# Mutating a minibinder against a hemerythrin-like protein

The target is a hemerythrin-like, metal-binding protein from Anaeromyxobacter.

Target sequence: MRFVDPTQIPELPLPFMNDDHAEEVRLLEALGEALEAHRARTGGLDVVLERLSLLAVHTREHFLREEQVMRESGFPAYPQHKGEHDRVLAEMDGEARAFREGGDPVRLHAYLFETVPAWFVQHIRTMDAMTARFVVSRPGAPGAAAV

Starting binder: SEEQKRRMAALFAGMLKKMFRNALKKEVSEEKLKAVDRIIDDVLDEYVEPKINTDELNDAFEEVKRVAKRKVAKEVGLSEDDLRDLMRGKRRGQ

Co-folded model of the target and the binder:
């Protein structure tokens, strides 16, 4: 199952963002596979919960890395970009909690297949792209690929 | 969902306004900054709203960035290159 079309994810001028975005896709796909296997009774709930945790941890760490470079560069729209990160983390936590408490795999699948991919691509193309371009233009910026 | 796409568009507008205000606050009056805000709202209405439920939405966001820079530069009397430099933190004429 493919949750995110990798051709829709642009390469940004900050290599760590590209690495983190690729890992997010990998984790999302692995979680989707675990969820499908669980629904088909060929995989355990414990694998779904483990991969959901891995996705959540990576997502939080990725957002923290972006927020750090935004603070260090003086990115003017840091509050707007961080605010979106905070909203998504709360949303993901709420969906994870709902799944753990009610075990509704249809709801979790819809979140992972529809909500997360659409947001992810759009967020990268708007906020991450704007951030990356600003950060690499600053004196003393982290070693971004200037292609 | 359409609701999420509209929320992202509003957030994108807010970010653009912040970026332009930061670049221009020492260059132009508050009256001009308010005019810049209106330009950004108008560009979003023109380019994003018609495509909010289409597969062209992300391309529309890219077009907004390009068009907004052009219109804002004209409003404040700068070249697009000079405006880009101010937005990136470079001082004009250095």
């Amino acid at each position: 199952m493919r949750f995110v079309d990798p051709t829709q994810i642009p390469e940004l001028p900050l290599p760590f963002m590209n690495d983190d975005h690729a890992e997010e896709v990998r984790l999302l796909e692995a979680l989707g596979e675990a969820l499908e296997a669980h629904r088909a009774r060929t995989g355990g709930l414990d694998v779904v919960l483990e991969r959901l945790s891995l996705l959540a941890v990576h997502t939080r760490e990725h957002f923290l890395r972006e927020e750090q470079v935004m603070r260090e560069s003086g990115f003017p729209a840091y509050p707007q970009h961080k605010g979106e990160h905070d909203r998504v983390l709360a949303e993901m936590d709420g969906e994870a909690r709902a799944f753990r408490e009610g075990g509704d795999p249809v709801r979790l699948h819809a979140y992972l297949f529809e909500t997360v991919p659409a947001w992810f691509v759009q967020h990268i193309r708007t906020m991450d792209a704007m951030t990356a371009r600003f950060v690499v233009s600053r004196p003393g910026a982290p070693g971004a690929a200037a292609v | 969902s359409e609701e999420q796409k509209r929320r992202m568009a509003a957030l994108f507008a807010g970010m653009l306004k912040k970026m332009f205000r930061n670049a221009l606050k020492k260059e132009v009056s508050e009256e001009k900054l308010k005019a810049v805000d209106r330009i950004i709202d108008d560009v979003l209405d023109e380019y994003v709203e018609p495509k909010i439920n289409t597969d062209e939405l992300n391309d529309a966001f890219e077009e907004v960035k390009r068009v907004a820079k052009r219109k804002v530069a004209k409003e404040v009397g700068l070249s697009e290159d000079d405006l880009r430099d101010l937005m990136r933190g470079k001082r004009r004429g250095q």

All structures and outcomes here come from computed predictions, and no affinity was measured.

## 1. R7D

Binder R7, in helix 1, formed a salt bridge with target E84 and lay against target R87 despite their like charges. R7D was predicted to weaken binding severely. The mutant could not be placed reliably on the target, probably because aspartate gave up the bridge and put a negative charge near E84.

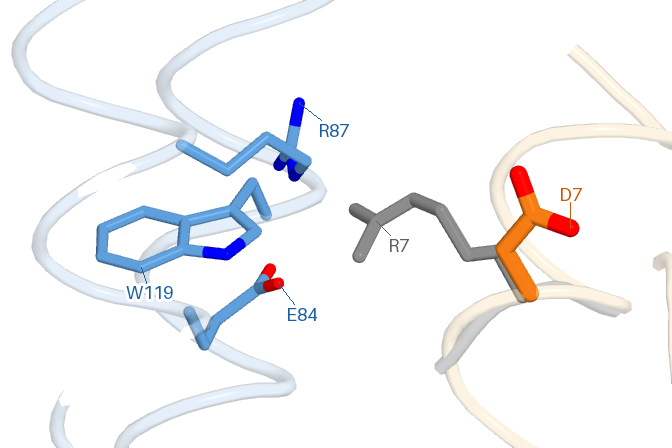
R7D, overlaid on the earlier pose near target E84, R87 and W119, with the old side chain gray, the new one orange and target residues blue. The close-ups each come from a single predicted structure, whose polar contacts are dashed; the text follows the consensus of the predictions, so the two can differ.

## 2. K18Q

Further along helix 1, binder K18 rested on target loop residues P76 and A77. With K18Q, predicted binding was essentially unchanged. Glutamine kept the same contacts, suggesting that the lysine's charge contributed little.

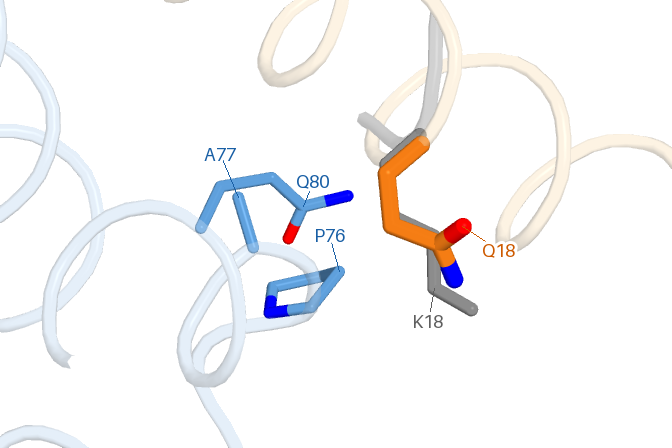
K18Q beside target P76, A77 and Q80.

## 3. K18G

K18G removed the binder side chain lying on target P76 and A77. The calculation disfavored it and gave no dependable pose. Glycine leaves nothing to cover that loop and tends to destabilize helices, and either effect could have mattered.

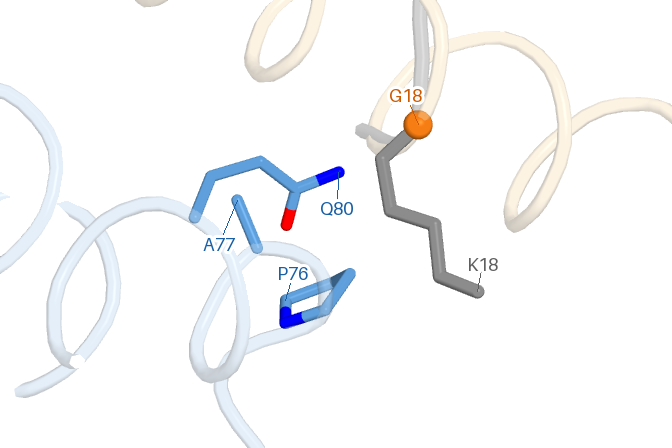
K18G near target P76, A77 and Q80.

## 4. D59E

Binder D59, in helix 3, only grazed target R125. Lengthening it with D59E was predicted to be neutral. The glutamate found no consistent partner, so the extra reach apparently added nothing.

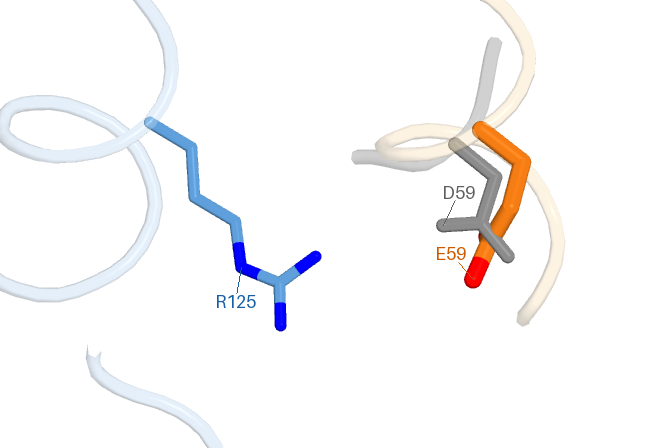
D59E and target R125.

## 5. K18I

K18I put a branched hydrocarbon in place of the binder lysine on target P76 and A77. It was predicted to strengthen binding and became the baseline. Isoleucine kept those contacts and also reached target Q80. A compact, nonpolar side chain plausibly suited the proline and alanine better than a flexible, charged one.

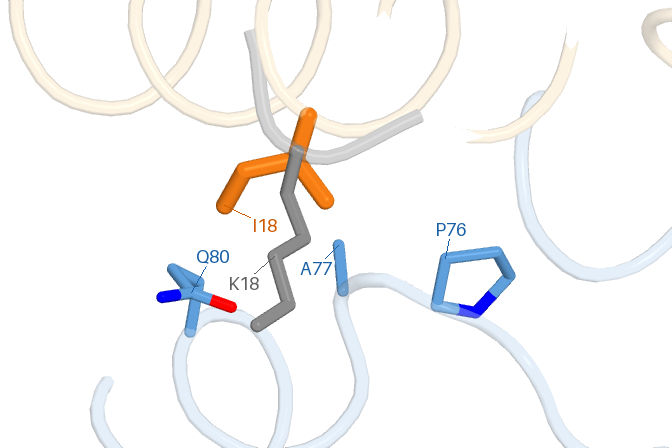
K18I with target P76, A77 and Q80.

## 6. L11K

In the baseline, binder L11 in helix 1 sat against target M127. L11K left predicted binding about the same and was not kept. Lysine still touched M127 and bridged to target E84, but it came near the positive target R87, while binder R7 lost its hold on both E84 and R87. One salt bridge seems simply to have replaced another.

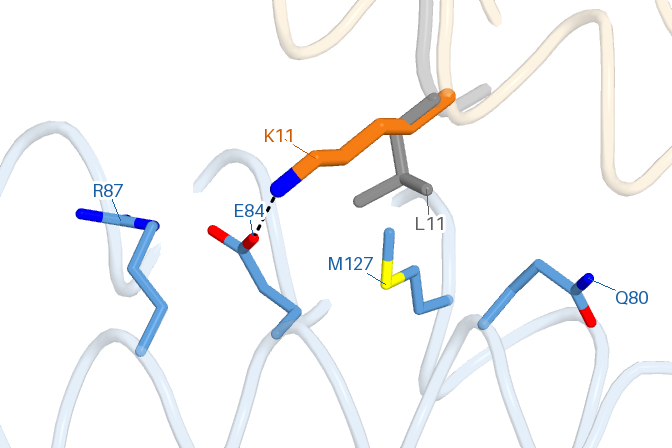
L11K among target Q80, E84, R87 and M127.

## 7. N22H

Binder N22, also in helix 1, touched target P76. Predicted binding was improved by N22H, which joined K18I in the baseline. Histidine had the same partner, so the contacts alone did not explain the gain, though its ring may have covered the proline better.

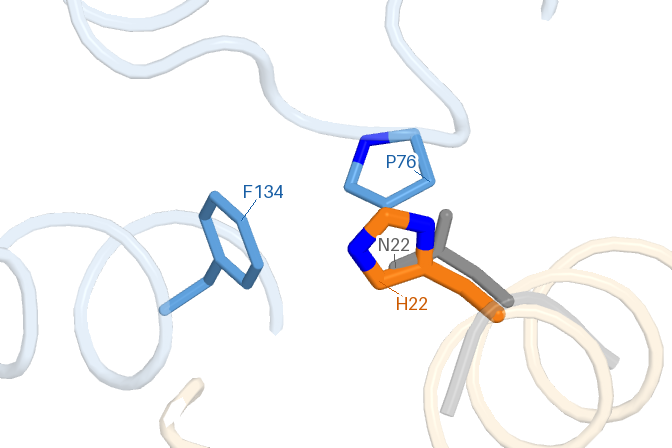
N22H near target P76 and F134.

## 8. F61Y

F61Y added a hydroxyl to the binder's helix 3 ring that leaned on target T126. The mutation was predicted to be neutral. Tyrosine retained T126 and both touched and hydrogen-bonded to target Q122. The new bond may only have repaid the cost of taking these polar groups out of water.

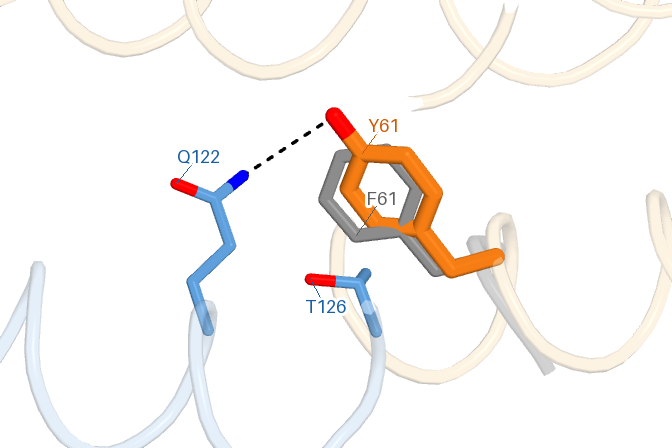
F61Y with target Q122 and T126.

## 9. I18K

Binder I18 covered target P76, A77 and Q80, and I18K restored the original lysine, now alongside binder H22. This was strongly disfavored by the calculation, so isoleucine stayed. Lysine touched A77 and Q80 but missed P76. Reaching Q80 was evidently not enough, and nonpolar coverage of the proline may have mattered more.

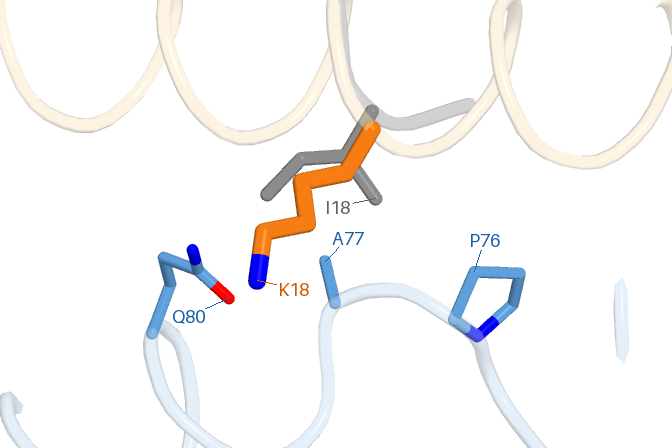
I18K beside target P76, A77 and Q80.

## 10. K65E

Binder K65, in helix 3, hydrogen-bonded to the backbone of target R125, and in the starting design it had been close to target R133. The charge reversal K65E was predicted to be beneficial and was carried forward.

Glutamate formed a salt bridge with R133, the likeliest source of the gain on this arginine-bearing surface. Elsewhere, binder N58 gained a hydrogen bond to target Q122, binder F61 met that same residue, and binder M8 reached target M127. Binder R88 lost its hydrogen bond to the backbone of target R138.

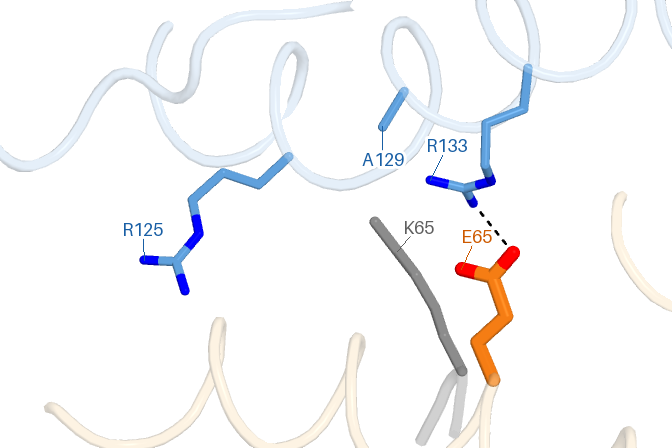
K65E near target R125, A129 and R133.

## 11. N58R

Binder N58, in helix 3, hydrogen-bonded to target Q122 and lay against it and target R125. N58R made no real difference to predicted binding. Arginine stayed against R125 but bonded to target Q8 instead, and binder M8 lost contact with target Q122 and M127. The gains and losses apparently canceled.

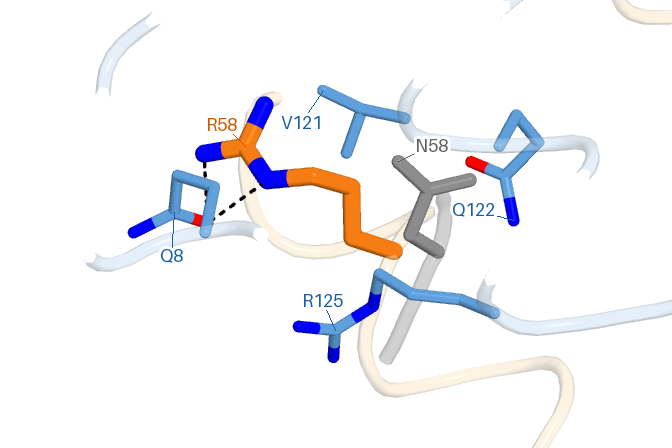
N58R among target Q8, V121, Q122 and R125.

## 12. R88N

Binder R88, in a loop near the C-terminus, rested on target S137. The calculation rated R88N about level with the baseline, which kept its arginine. Asparagine also touched S137, so that contact did not seem to need a long, charged side chain.

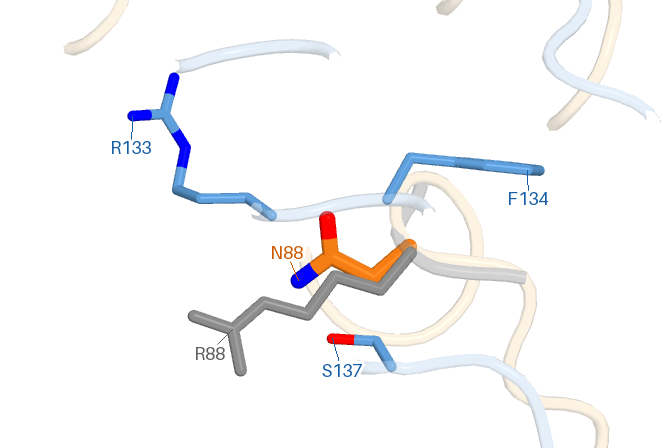
R88N near target R133, F134 and S137.

## 13. M15Q

Binder M15, in helix 1, was nestled among target F75, A77, Q80, M127 and M130. M15Q was predicted to be deleterious. Glutamine lost F75 and Q80, binder M8 and L11 both left target M127, and binder N58 lost its bond to target Q122. Binder R88 regained its bond to the target R138 backbone, but this did not compensate. A polar amide was probably a poor fit for this largely hydrophobic pocket.

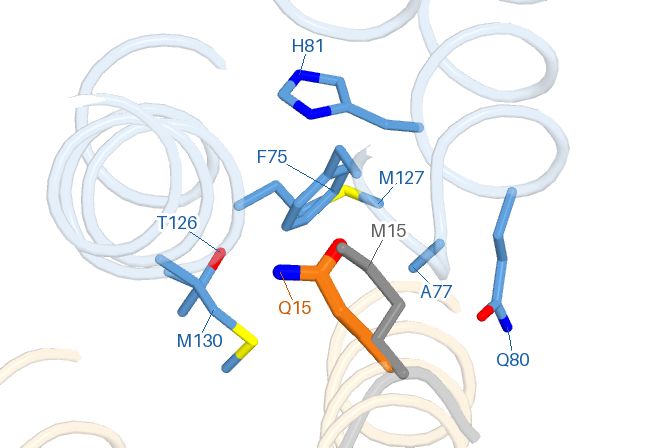
M15Q surrounded by target F75, A77, Q80, H81, T126, M127 and M130.

## 14. G89A

Binder G89, in the C-terminal loop, made a backbone hydrogen bond with target R138. G89A was favored by the calculation and entered the baseline. Alanine instead settled against target F134 and formed a backbone-to-backbone hydrogen bond with it. The methyl group likely added nonpolar contact while restraining a flexible loop.

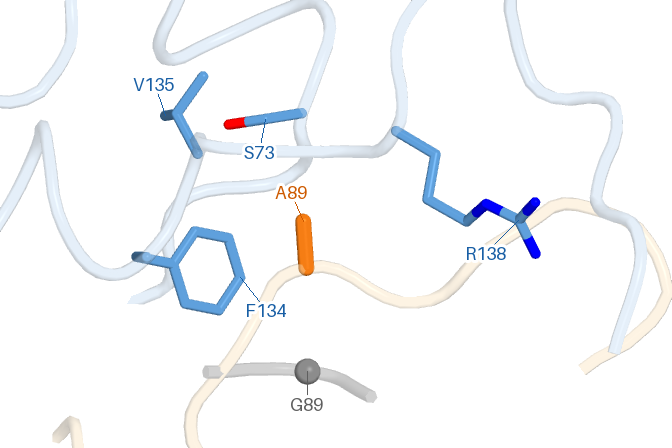
G89A near target S73, F134, V135 and R138.

## 15. R88Q

With A89 beside it, binder R88 only brushed target R133 and F134. R88Q reduced predicted binding. Glutamine touched target S137, but binder A89 lost its backbone bond to F134, binder M19 left target M130, and binder M8 left target M127.

The loop may have shifted away from the arrangement that suited A89. The similar R88N had been predicted to be neutral next to G89, so the difference could reflect the neighboring residue as much as the side chain itself.

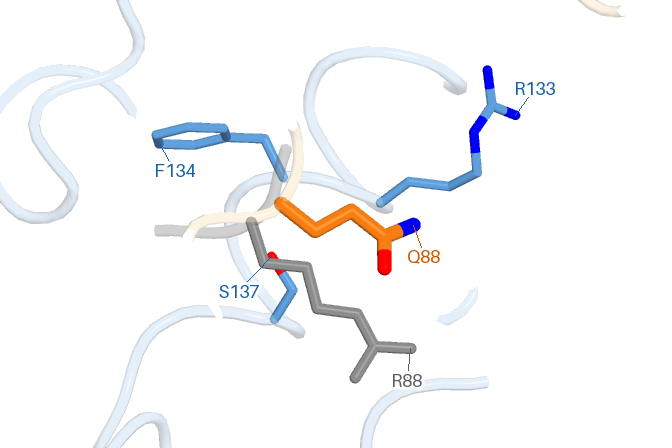
R88Q near target R133, F134 and S137.

## 16. F12Y

Binder F12, in helix 1, lay across target T126 and M130. Predicted binding was unchanged by F12Y, and it was not adopted. Tyrosine kept both contacts, suggesting that the ring did the work. Binder M8 also reached target E84, while binder K69 came near the like-charged target R133.

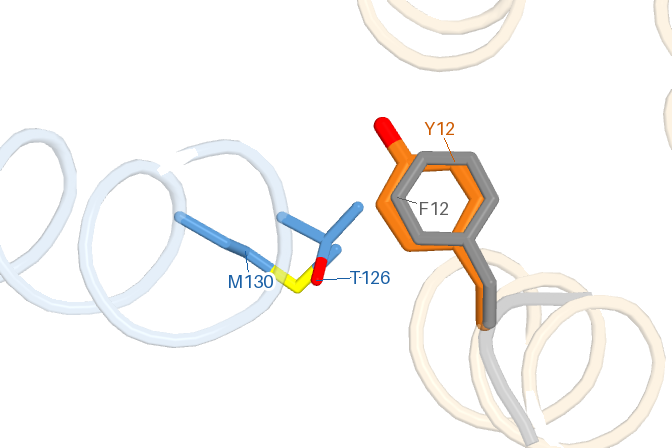
F12Y with target T126 and M130.

## 17. I18M

I18M put an unbranched hydrophobic residue in place of the binder isoleucine on target P76, A77 and Q80. It was predicted to weaken binding. Methionine kept P76 and A77 but lost Q80. Binder N58 also left target Q122, and the backbone bond of binder A89 moved from target F134 to S137. Hydrophobicity alone seemed insufficient, and isoleucine's more rigid, branched shape probably mattered too.

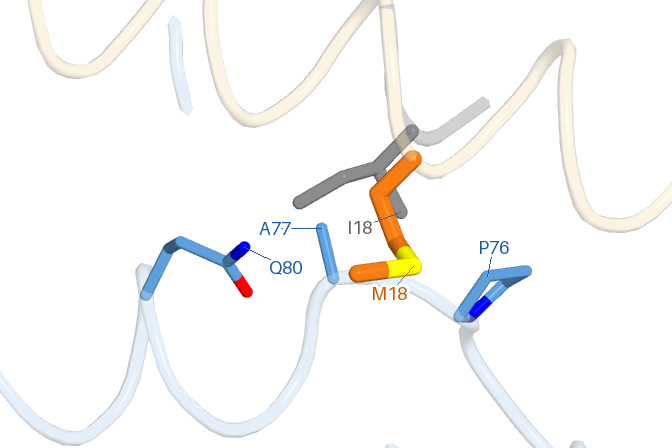
I18M beside target P76, A77 and Q80.

## What this target wants from a binder

The best design combined K18I, N22H, K65E and G89A. Its predicted binding was greatly improved over the start, and its interface was modeled with confidence.

Final binder: SEEQKRRMAALFAGMLKIMFRHALKKEVSEEKLKAVDRIIDDVLDEYVEPKINTDELNDAFEEVERVAKRKVAKEVGLSEDDLRDLMRAKRRGQ

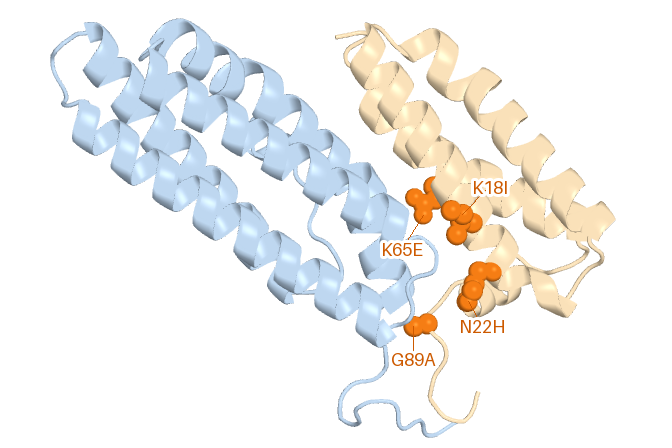
The final complex, with the target pale blue, the binder pale orange and the side chains that differ from the start as orange spheres.

The predictions favored a hydrophobic face on binder helix 1. M15 sat at its center, against target F75, M127 and M130, with binder M8, L11, F12, L16 and M19 covering the surrounding surface. Over target P76, the calculation preferred branched isoleucine at binder position 18 and histidine at 22. In the binder's C-terminal loop it favored a small alanine at 89 against target F134, with the neighboring R88 retained.

Around that core, the predictions favored complementary charges. Binder R7 paired with target E84. On helix 3, binder E65 paired with target R133, and binder D59 and E62 with target R125, while binder N58 and F61 met target Q122.

The calculations argued against an acid at binder position 7, a polar amide at 15, glycine, lysine or methionine in place of I18, and lysine at 65. New polar contacts from binder positions 11, 58 and 61 brought no predicted gain, so an added hydrogen bond or salt bridge is best weighed against what it costs or displaces.